# Nanobody substitutions against a Limnobacter STAS domain protein

Target, a STAS domain-containing protein from Limnobacter: MITLDEKDNVLQAQVQAKVIDAKTAGLVRETLMEHVPRCRRFILDLQLCQLVDSGGLAGVVMLLKGMNANQCELVLCNLNKPVTSLFQLTRMDRLFKIEADVPAAQAYFKAQA

Starting nanobody (VHH): QVQLQESGGGLVQPGGSLRLSCAASGSLSSLNVMGWYRQTPGNQRELVATITSGGRAEYADSLKGRFTISRENAENTVYLQMNSLKPEDTAIYYCKYEQLLALGVFGEYWGQGTQVTVSS

Structure prediction before any mutation:
């Protein structure tokens, strides 16, 4: 359900679900937070995600809250147009760092350190 | 409730520098954006810079390169370093704190403002 790959102290997670609902987002959060504080830099790859419902969005926001509280950084990438529009309409793009794809997210982290 | 305390304003000659600070206290959230806005008489408040609790900064296009926003999360304090100041930068500078209350809904809090005067 979630594919993990760690490279250069960045933990990349690809969500294998087409829909991110509250249950899926909770699983993502539990999975990633298990690596805190050993890992502090995370990429959440939504390439396979077609839709995020309201429960899923709330769960991803809770993930960001946990990341910020633990001095961790979270980058989202590969959002399709509907998911991008959802983040814009709910003003979540004000809080989240969003990159086009995995290479761009990796480059963001590389430029910081 | 969130309280904001600004400081660091004052009188400075053109070409000079000032550093503004704004400390937030009260019922804070880790999902917030802090920023600086400025206002001249007869005009609307305009964006200067914002910074998220995660450290991502944004600037008004006309101010890039002269102003730098930063924050100290342990103290919930945001800073605005203003270099190469011009008479046009004379304004009241306001600190703004926004935090997520619900999806799509942010709470907004403003400081009382600090005067910056660049005299030539």
């Amino acid at each position: 359900m979630i594919t993990l790959d760690e490279k250069d102290n960045v933990l990349q997670a690809q969500v294998q679900a087409k829909v991110i609902d509250a249950k899926t987002a909770g699983l993502v959060r539990e999975t990633l937070m298990e690596h805190v504080p050993r890992c502090r830099r995370f990429i959440l790859d939504l390439q396979l995600c077609q839709l995020v419902d309201s429960g899923g969005l709330a769960g991803v926001v809770m993930l960001l809250k946990g990341m910020n509280a633990n001095q961790c950084e979270l980058v989202l990438c590969n959002l399709n147009k509907p998911v991008t529009s959802l983040f814009q309409l709910t003003r979540m793009d004000r809080l989240f760092k969003i990159e086009a794809d995995v290479p761009a997210a990796q480059a963001y982290f590389k430029a910081q350190a | 409730q969130v309280q904001l305390q600004e400081s660091g304003g004052g009188l400075v000659q053109p070409g000079g520098s000032l550093r503004l600070s704004c400390a937030a206290s009260g019922s804070l959230s880790s999902l917030n954006v802090m920023g600086w806005y400025r206002q001249t008489p007869g005009n609307q408040r305009e964006l200067v810079a914002t910074i998220t609790s995660g450290g991502r900064a944004e600037y008004a296009d006309s101010l890039k390169g002269r102003f730098t926003i930063s924050r100290e999360n342990a103290e919930n304090t945001v800073y605005l370093q203003m270099n190469s100041l011009k008479p046009e930068d004379t304004a009241i500078y306001y600190c703004k704190y926004e935090q997520l209350l619900a999806l799509g809904v942010f709470g907004e809090y403003w400081g009382q403002g600090t005067q910056v005067t660049v005299s030539s």

The site is mostly helical. It combines hydrophobic target residues, including Leu57, Val61, Leu64, Met92 and Leu95, with the basic Arg91, Arg94 and Lys97. Numbering is sequential along each chain and follows no antibody scheme.

All structures and binding effects here come from computation, not measurement. Each variant is compared with the parent, the best design so far.

## 1. L31D/G104Q

Q: What happens with aspartate in CDR1 and glutamine in CDR3?

A: L31D/G104Q ranks far worse, with no reliable pose. In the parent, binder Leu31 rests against target Leu64 and Lys65, and binder Gly104 forms a backbone hydrogen bond with target Thr90. A charge probably suits the leucine's nonpolar contact poorly, but either substitution could be responsible.

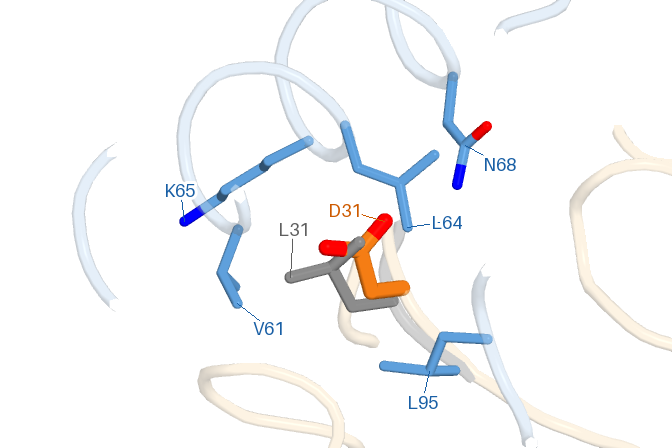
L31D on the parent's pose near target Leu64 and Lys65, with the old side chain gray, the new one orange and target residues blue. In every panel, a dashed line is a polar contact in that particular model; the text follows the consensus of the predictions, so the two can differ.

## 2. T52E/L103I

Q: How do glutamate in CDR2 and isoleucine in CDR3 fare?

A: T52E/L103I leaves predicted affinity about the same, and the parent stays. Binder Glu52, like the threonine before it, only grazes target Arg94, and now Leu95 too. Binder position 103 trades target Leu57 and Ala58 for Val61 and Thr90, apparently an even exchange.

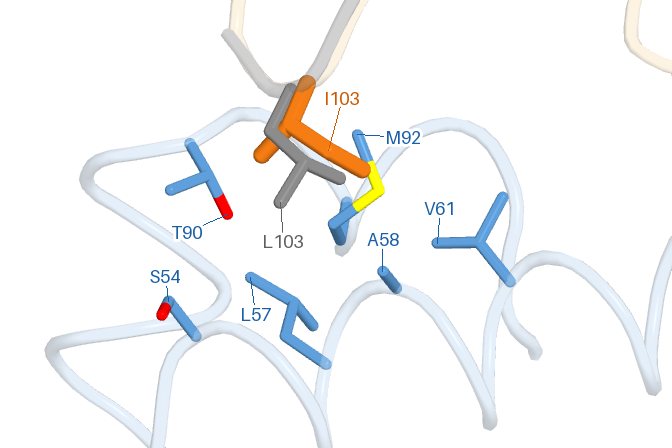
L103I with target Leu57, Ala58, Val61 and Thr90.

## 3. R56D/G104Y

Q: What follows from a charge reversal in CDR2 and tyrosine in CDR3?

A: R56D/G104Y is predicted to weaken binding greatly. Binder Arg56 hydrogen-bonds to the backbone of target Arg94 and lies against Lys97 despite their like charges. Aspartate would remove that repulsion but may be too short to keep the contacts, while Tyr104 adds bulk by target Thr90. No dependable pose emerges to separate these effects.

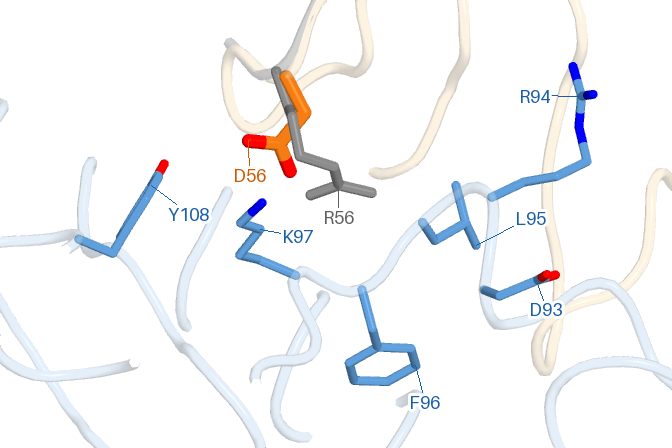
R56D on the parent's pose near target Arg94 and Lys97.

## 4. R56Y

Q: What does tyrosine do at binder position 56?

A: R56Y ranks better and becomes the parent. Tyr56 gives up arginine's backbone hydrogen bond, but hydrogen-bonds to target Lys97 and packs against both Lys97 and Tyr108. A neutral ring plausibly helps by covering this surface without repelling the lysine. The gain comes even though binder Glu98 loses its salt bridge to target Arg91.

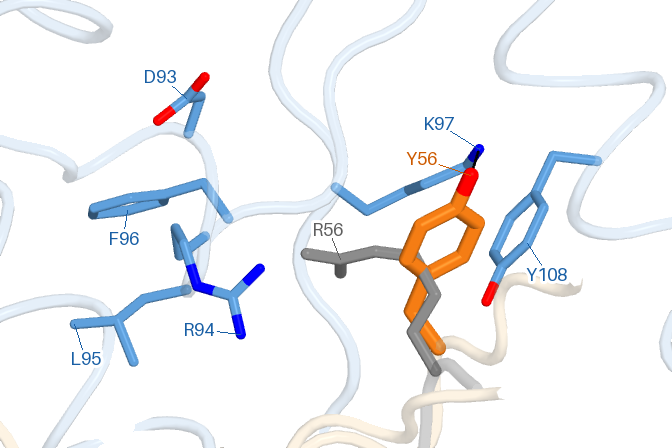
R56Y with target Arg94, Lys97 and Tyr108.

## 5. L31E/F106R

Q: How do charged residues fare at binder positions 31 and 106?

A: L31E/F106R is far inferior by the score and cannot be placed with confidence. Besides replacing Leu31, it removes the CDR3 ring that lies on target Arg91, Met92 and Leu95. Both substitutions put charge into nonpolar contacts, and binder Arg106 may also repel target Arg91.

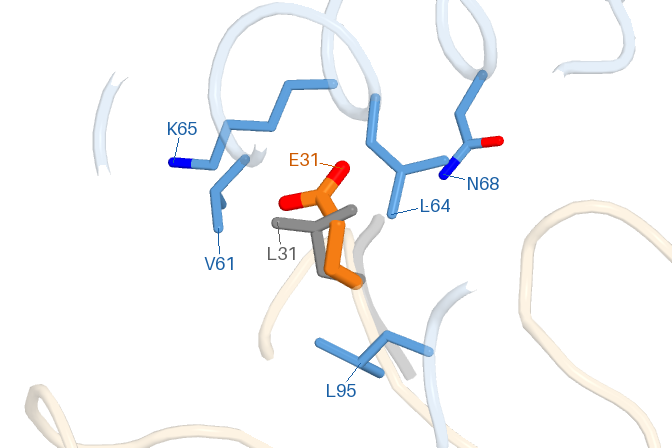
L31E with target Leu64, Lys65 and Leu95.

## 6. T52D

Q: What is the effect of aspartate at binder position 52?

A: T52D underperforms severely in silico, yielding no reliable pose. Thr52 only brushes target Arg94 and Leu95, so lost contacts do not explain this. Since glutamate was tolerated in variant 2, perhaps the shorter aspartate holds its charge awkwardly close to the target backbone.

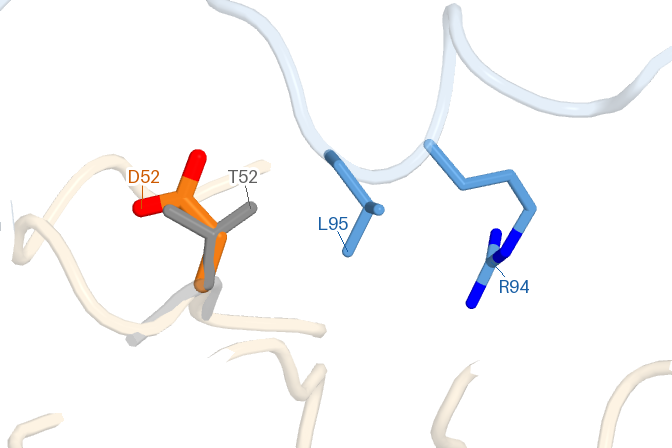
T52D on the parent's pose near target Arg94 and Leu95.

## 7. L103K

Q: How does lysine behave at binder position 103?

A: With L103K, predicted affinity is much lower and the pose is uncertain. The parent's Leu103 sits against target Leu57. Burying a charged amine on this hydrophobic helix face is probably costly, whereas isoleucine was tolerated.

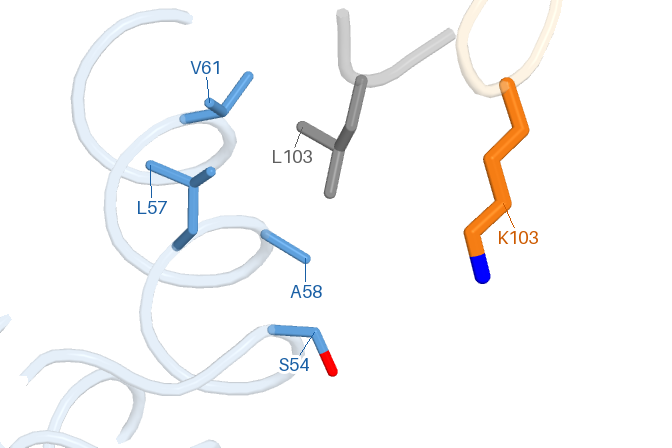
L103K on the parent's pose near target Leu57, Ala58 and Val61.

## 8. Y56W/G104F

Q: What do larger side chains do at binder positions 56 and 104?

A: Y56W/G104F ranks about level with the parent, which is kept. Trp56 contacts target Phe96, Lys97 and Tyr108 but lacks tyrosine's hydrogen bond. Phe104 reaches target Leu57 and Thr90, where glycine made only slight contact with Thr90 and Met92. The added packing may offset the lost bond.

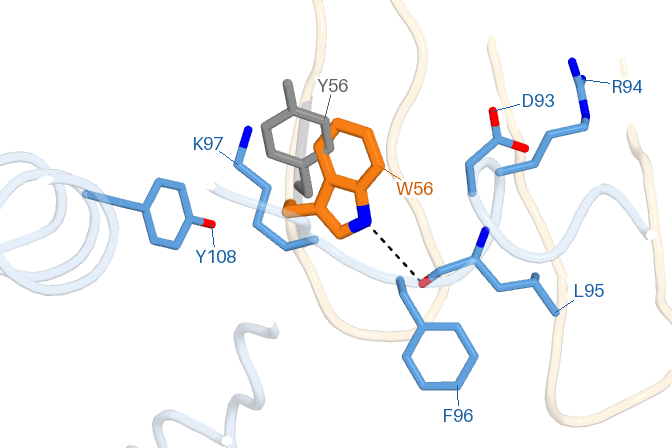
Y56W with target Phe96, Lys97 and Tyr108.

## 9. E98W

Q: What happens with tryptophan at CDR3 position 98?

A: E98W ranks far worse. Binder Glu98's salt bridge to target Arg94 disappears, and the nanobody adopts a different pose, with Trp98 against target Asp53, Ser54, Leu57, Leu86 and Thr90. The charge pair seems to help hold the original orientation.

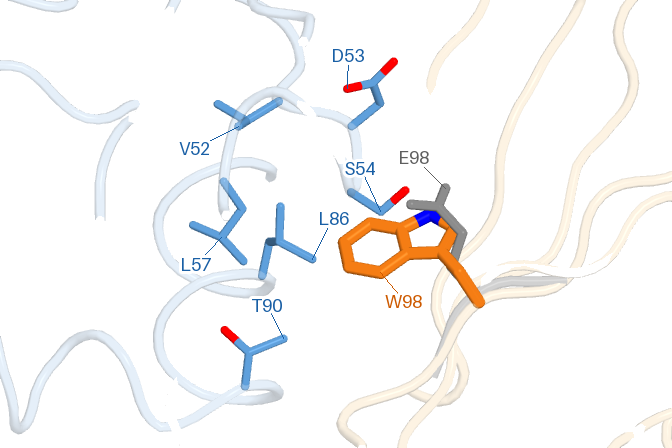
E98W with the parent overlaid on the new pose, near target Asp53, Leu57, Leu86 and Thr90.

## 10. T52N/L103I

Q: How does asparagine at 52 combine with isoleucine at 103?

A: T52N/L103I is predicted to strengthen binding and is carried forward. Where threonine hardly touched, binder Asn52 hydrogen-bonds to the backbone of target Arg94 and Leu95 and packs against Leu95. Its amide can donate hydrogen bonds, which may explain the contrast with aspartate. Binder Ile103 keeps target Leu57 and adds Val61 and Thr90. Elsewhere, binder Glu98 regains target Arg91, while binder Tyr56 loses target Tyr108. Neither substitution is tested alone, so the credit stays with the pair.

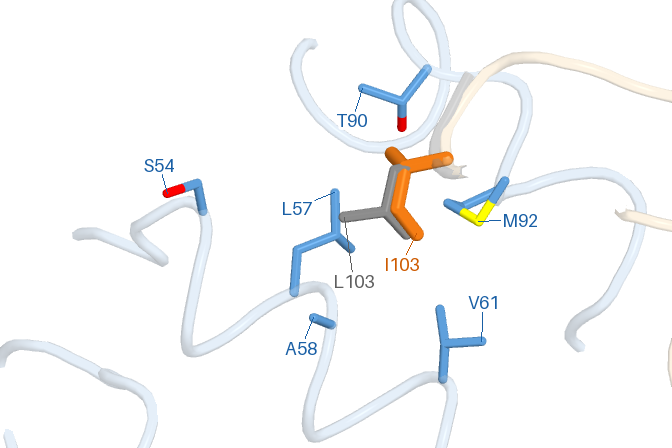
L103I with target Leu57, Val61 and Thr90.

## 11. G54W/L100I

Q: What comes of tryptophan in CDR2 and a leucine-to-isoleucine swap in CDR3?

A: Predicted affinity is far lower for G54W/L100I. Binder Gly54 only skims target Tyr108, whereas Trp54 lies against target Leu64. Binder Ile100 keeps leucine's partners, target Met92 and Leu95. These contacts do not explain the drop, though replacing glycine may strain CDR2.

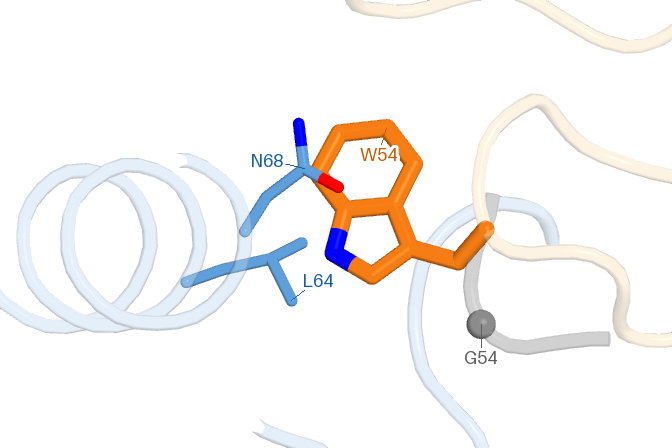
G54W with target Leu64 and Asn68.

## 12. E98W/F106W

Q: How do two tryptophans fare in CDR3?

A: E98W/F106W underperforms heavily in silico, with no trustworthy pose. Binder Trp98 cannot reproduce glutamate's salt bridges to target Arg91 and Arg94. E98W already ranked far worse alone, so this says little about enlarging binder Phe106.

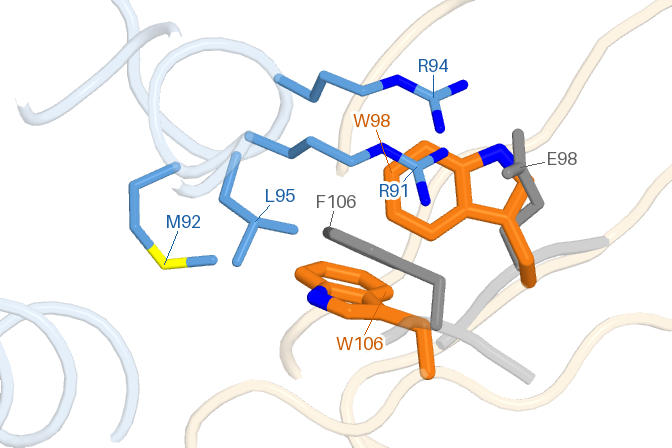
E98W/F106W on the parent's pose near target Arg91, Met92, Arg94 and Leu95.

## 13. G104R/E108D

Q: What do arginine at 104 and aspartate at 108 do in CDR3?

A: G104R/E108D is superior by the score and becomes the parent. Binder Arg104 packs against target Thr90, replacing glycine's backbone hydrogen bond. Binder Asp108 forms a salt bridge with target Arg91, where glutamate had no steady contact. That bridge may help, although the substitutions are not separated.

Elsewhere, binder Lys96 comes near the like-charged target Arg91, binder Ile103 exchanges target Thr90 for Ala58, and binder Ser30 loses its backbone hydrogen bond to target Asn68.

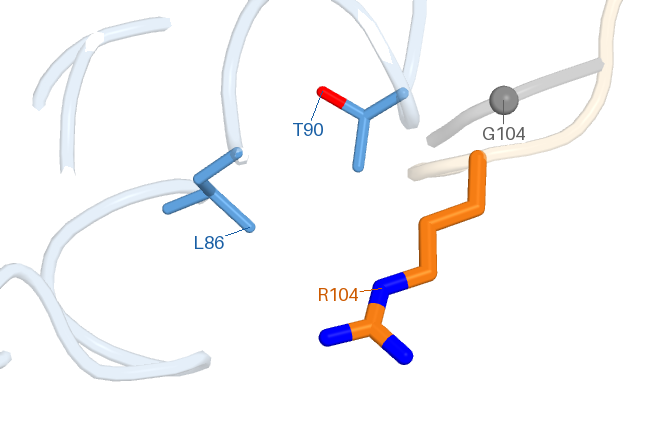
G104R with target Leu86 and Thr90.

## 14. N52G/Y56R

Q: What follows from glycine at 52 and a return to arginine at 56?

A: N52G/Y56R is predicted to weaken binding sharply. Binder Gly52 loses asparagine's hydrogen bonds to the target backbone. Binder Arg56 leaves target Lys97 and Tyr108 for a salt bridge with Asp93, which binder Glu58 also approaches with like charge. Binder Asp108 loses its bridge to target Arg91. The new contacts, including binder Ser30 with target Asn68, apparently cannot compensate.

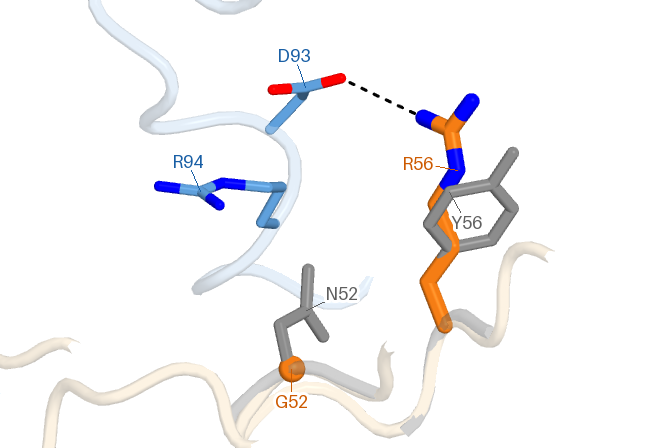
N52G/Y56R with the parent overlaid on the new pose, near target Asp93 and Arg94.

## 15. L31E/F106I

Q: How does glutamate at 31 fare alongside isoleucine at 106?

A: L31E/F106I ranks far worse and gives no dependable pose. In the parent, Leu31 covers target Leu64, Lys65 and Leu95. Ile106 remains hydrophobic but may not replace phenylalanine's flat contact with target Arg91, Met92 and Leu95. Either loss could matter.

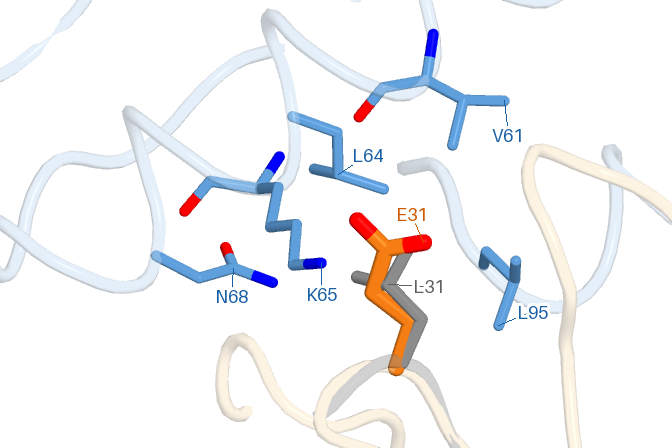
L31E on the parent's pose near target Leu64, Lys65 and Leu95.

## 16. E98Y

Q: What does tyrosine do at binder position 98?

A: E98Y has much lower predicted affinity, and its placement is uncertain. Like tryptophan, tyrosine lacks the negative charge that pairs with target Arg91 and Arg94, which probably explains both results.

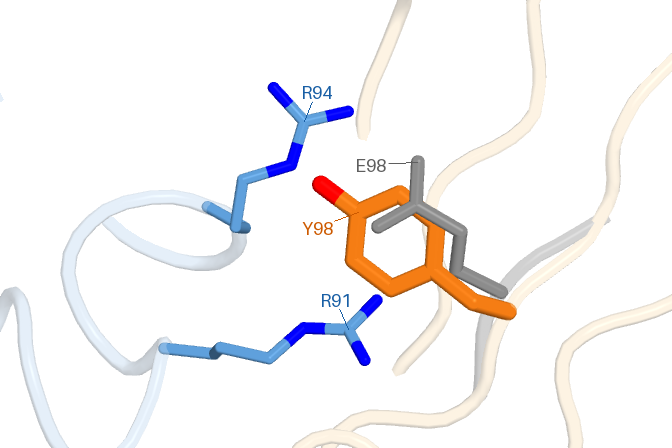
E98Y on the parent's pose near target Arg91 and Arg94.

## The final design

The best design is variant 13, carrying T52N/R56Y/L103I/G104R/E108D. It ranks far better than the start, and its interface is predicted with confidence.

Final sequence: QVQLQESGGGLVQPGGSLRLSCAASGSLSSLNVMGWYRQTPGNQRELVATINSGGYAEYADSLKGRFTISRENAENTVYLQMNSLKPEDTAIYYCKYEQLLAIRVFGDYWGQGTQVTVSS

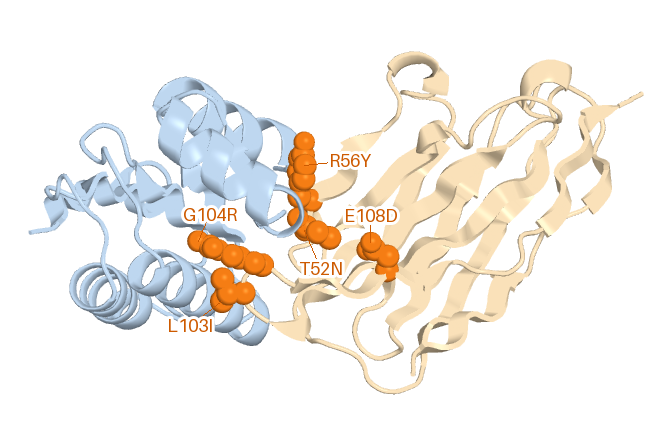
The final complex, with the target pale blue, the binder pale orange and side chains that differ from the start as orange spheres.

## What this target wants

The predictions favor hydrophobic side chains on the target's nonpolar surface: binder Leu31 on Leu64 and Leu95, Leu100 on Leu95, Ile103 on Ala58 and Val61, and Phe106 on Met92 and Leu95. They favor acids facing the target's arginines, with binder Glu98 bridging Arg91 and Arg94, and Asp108 also pairing with Arg91.

In CDR2, they favor a neutral amide at 52 against the target backbone and an aromatic residue at 56 beside target Lys97 and Tyr108. Binder position 104, by target Thr90, can accommodate arginine or phenylalanine.

The clearest things to avoid, each tested alone, are aromatic residues at 98, lysine at 103 and aspartate at 52. Acids at 31, replacements for Phe106, and G54W/L100I also rank poorly, but were tested only in pairs.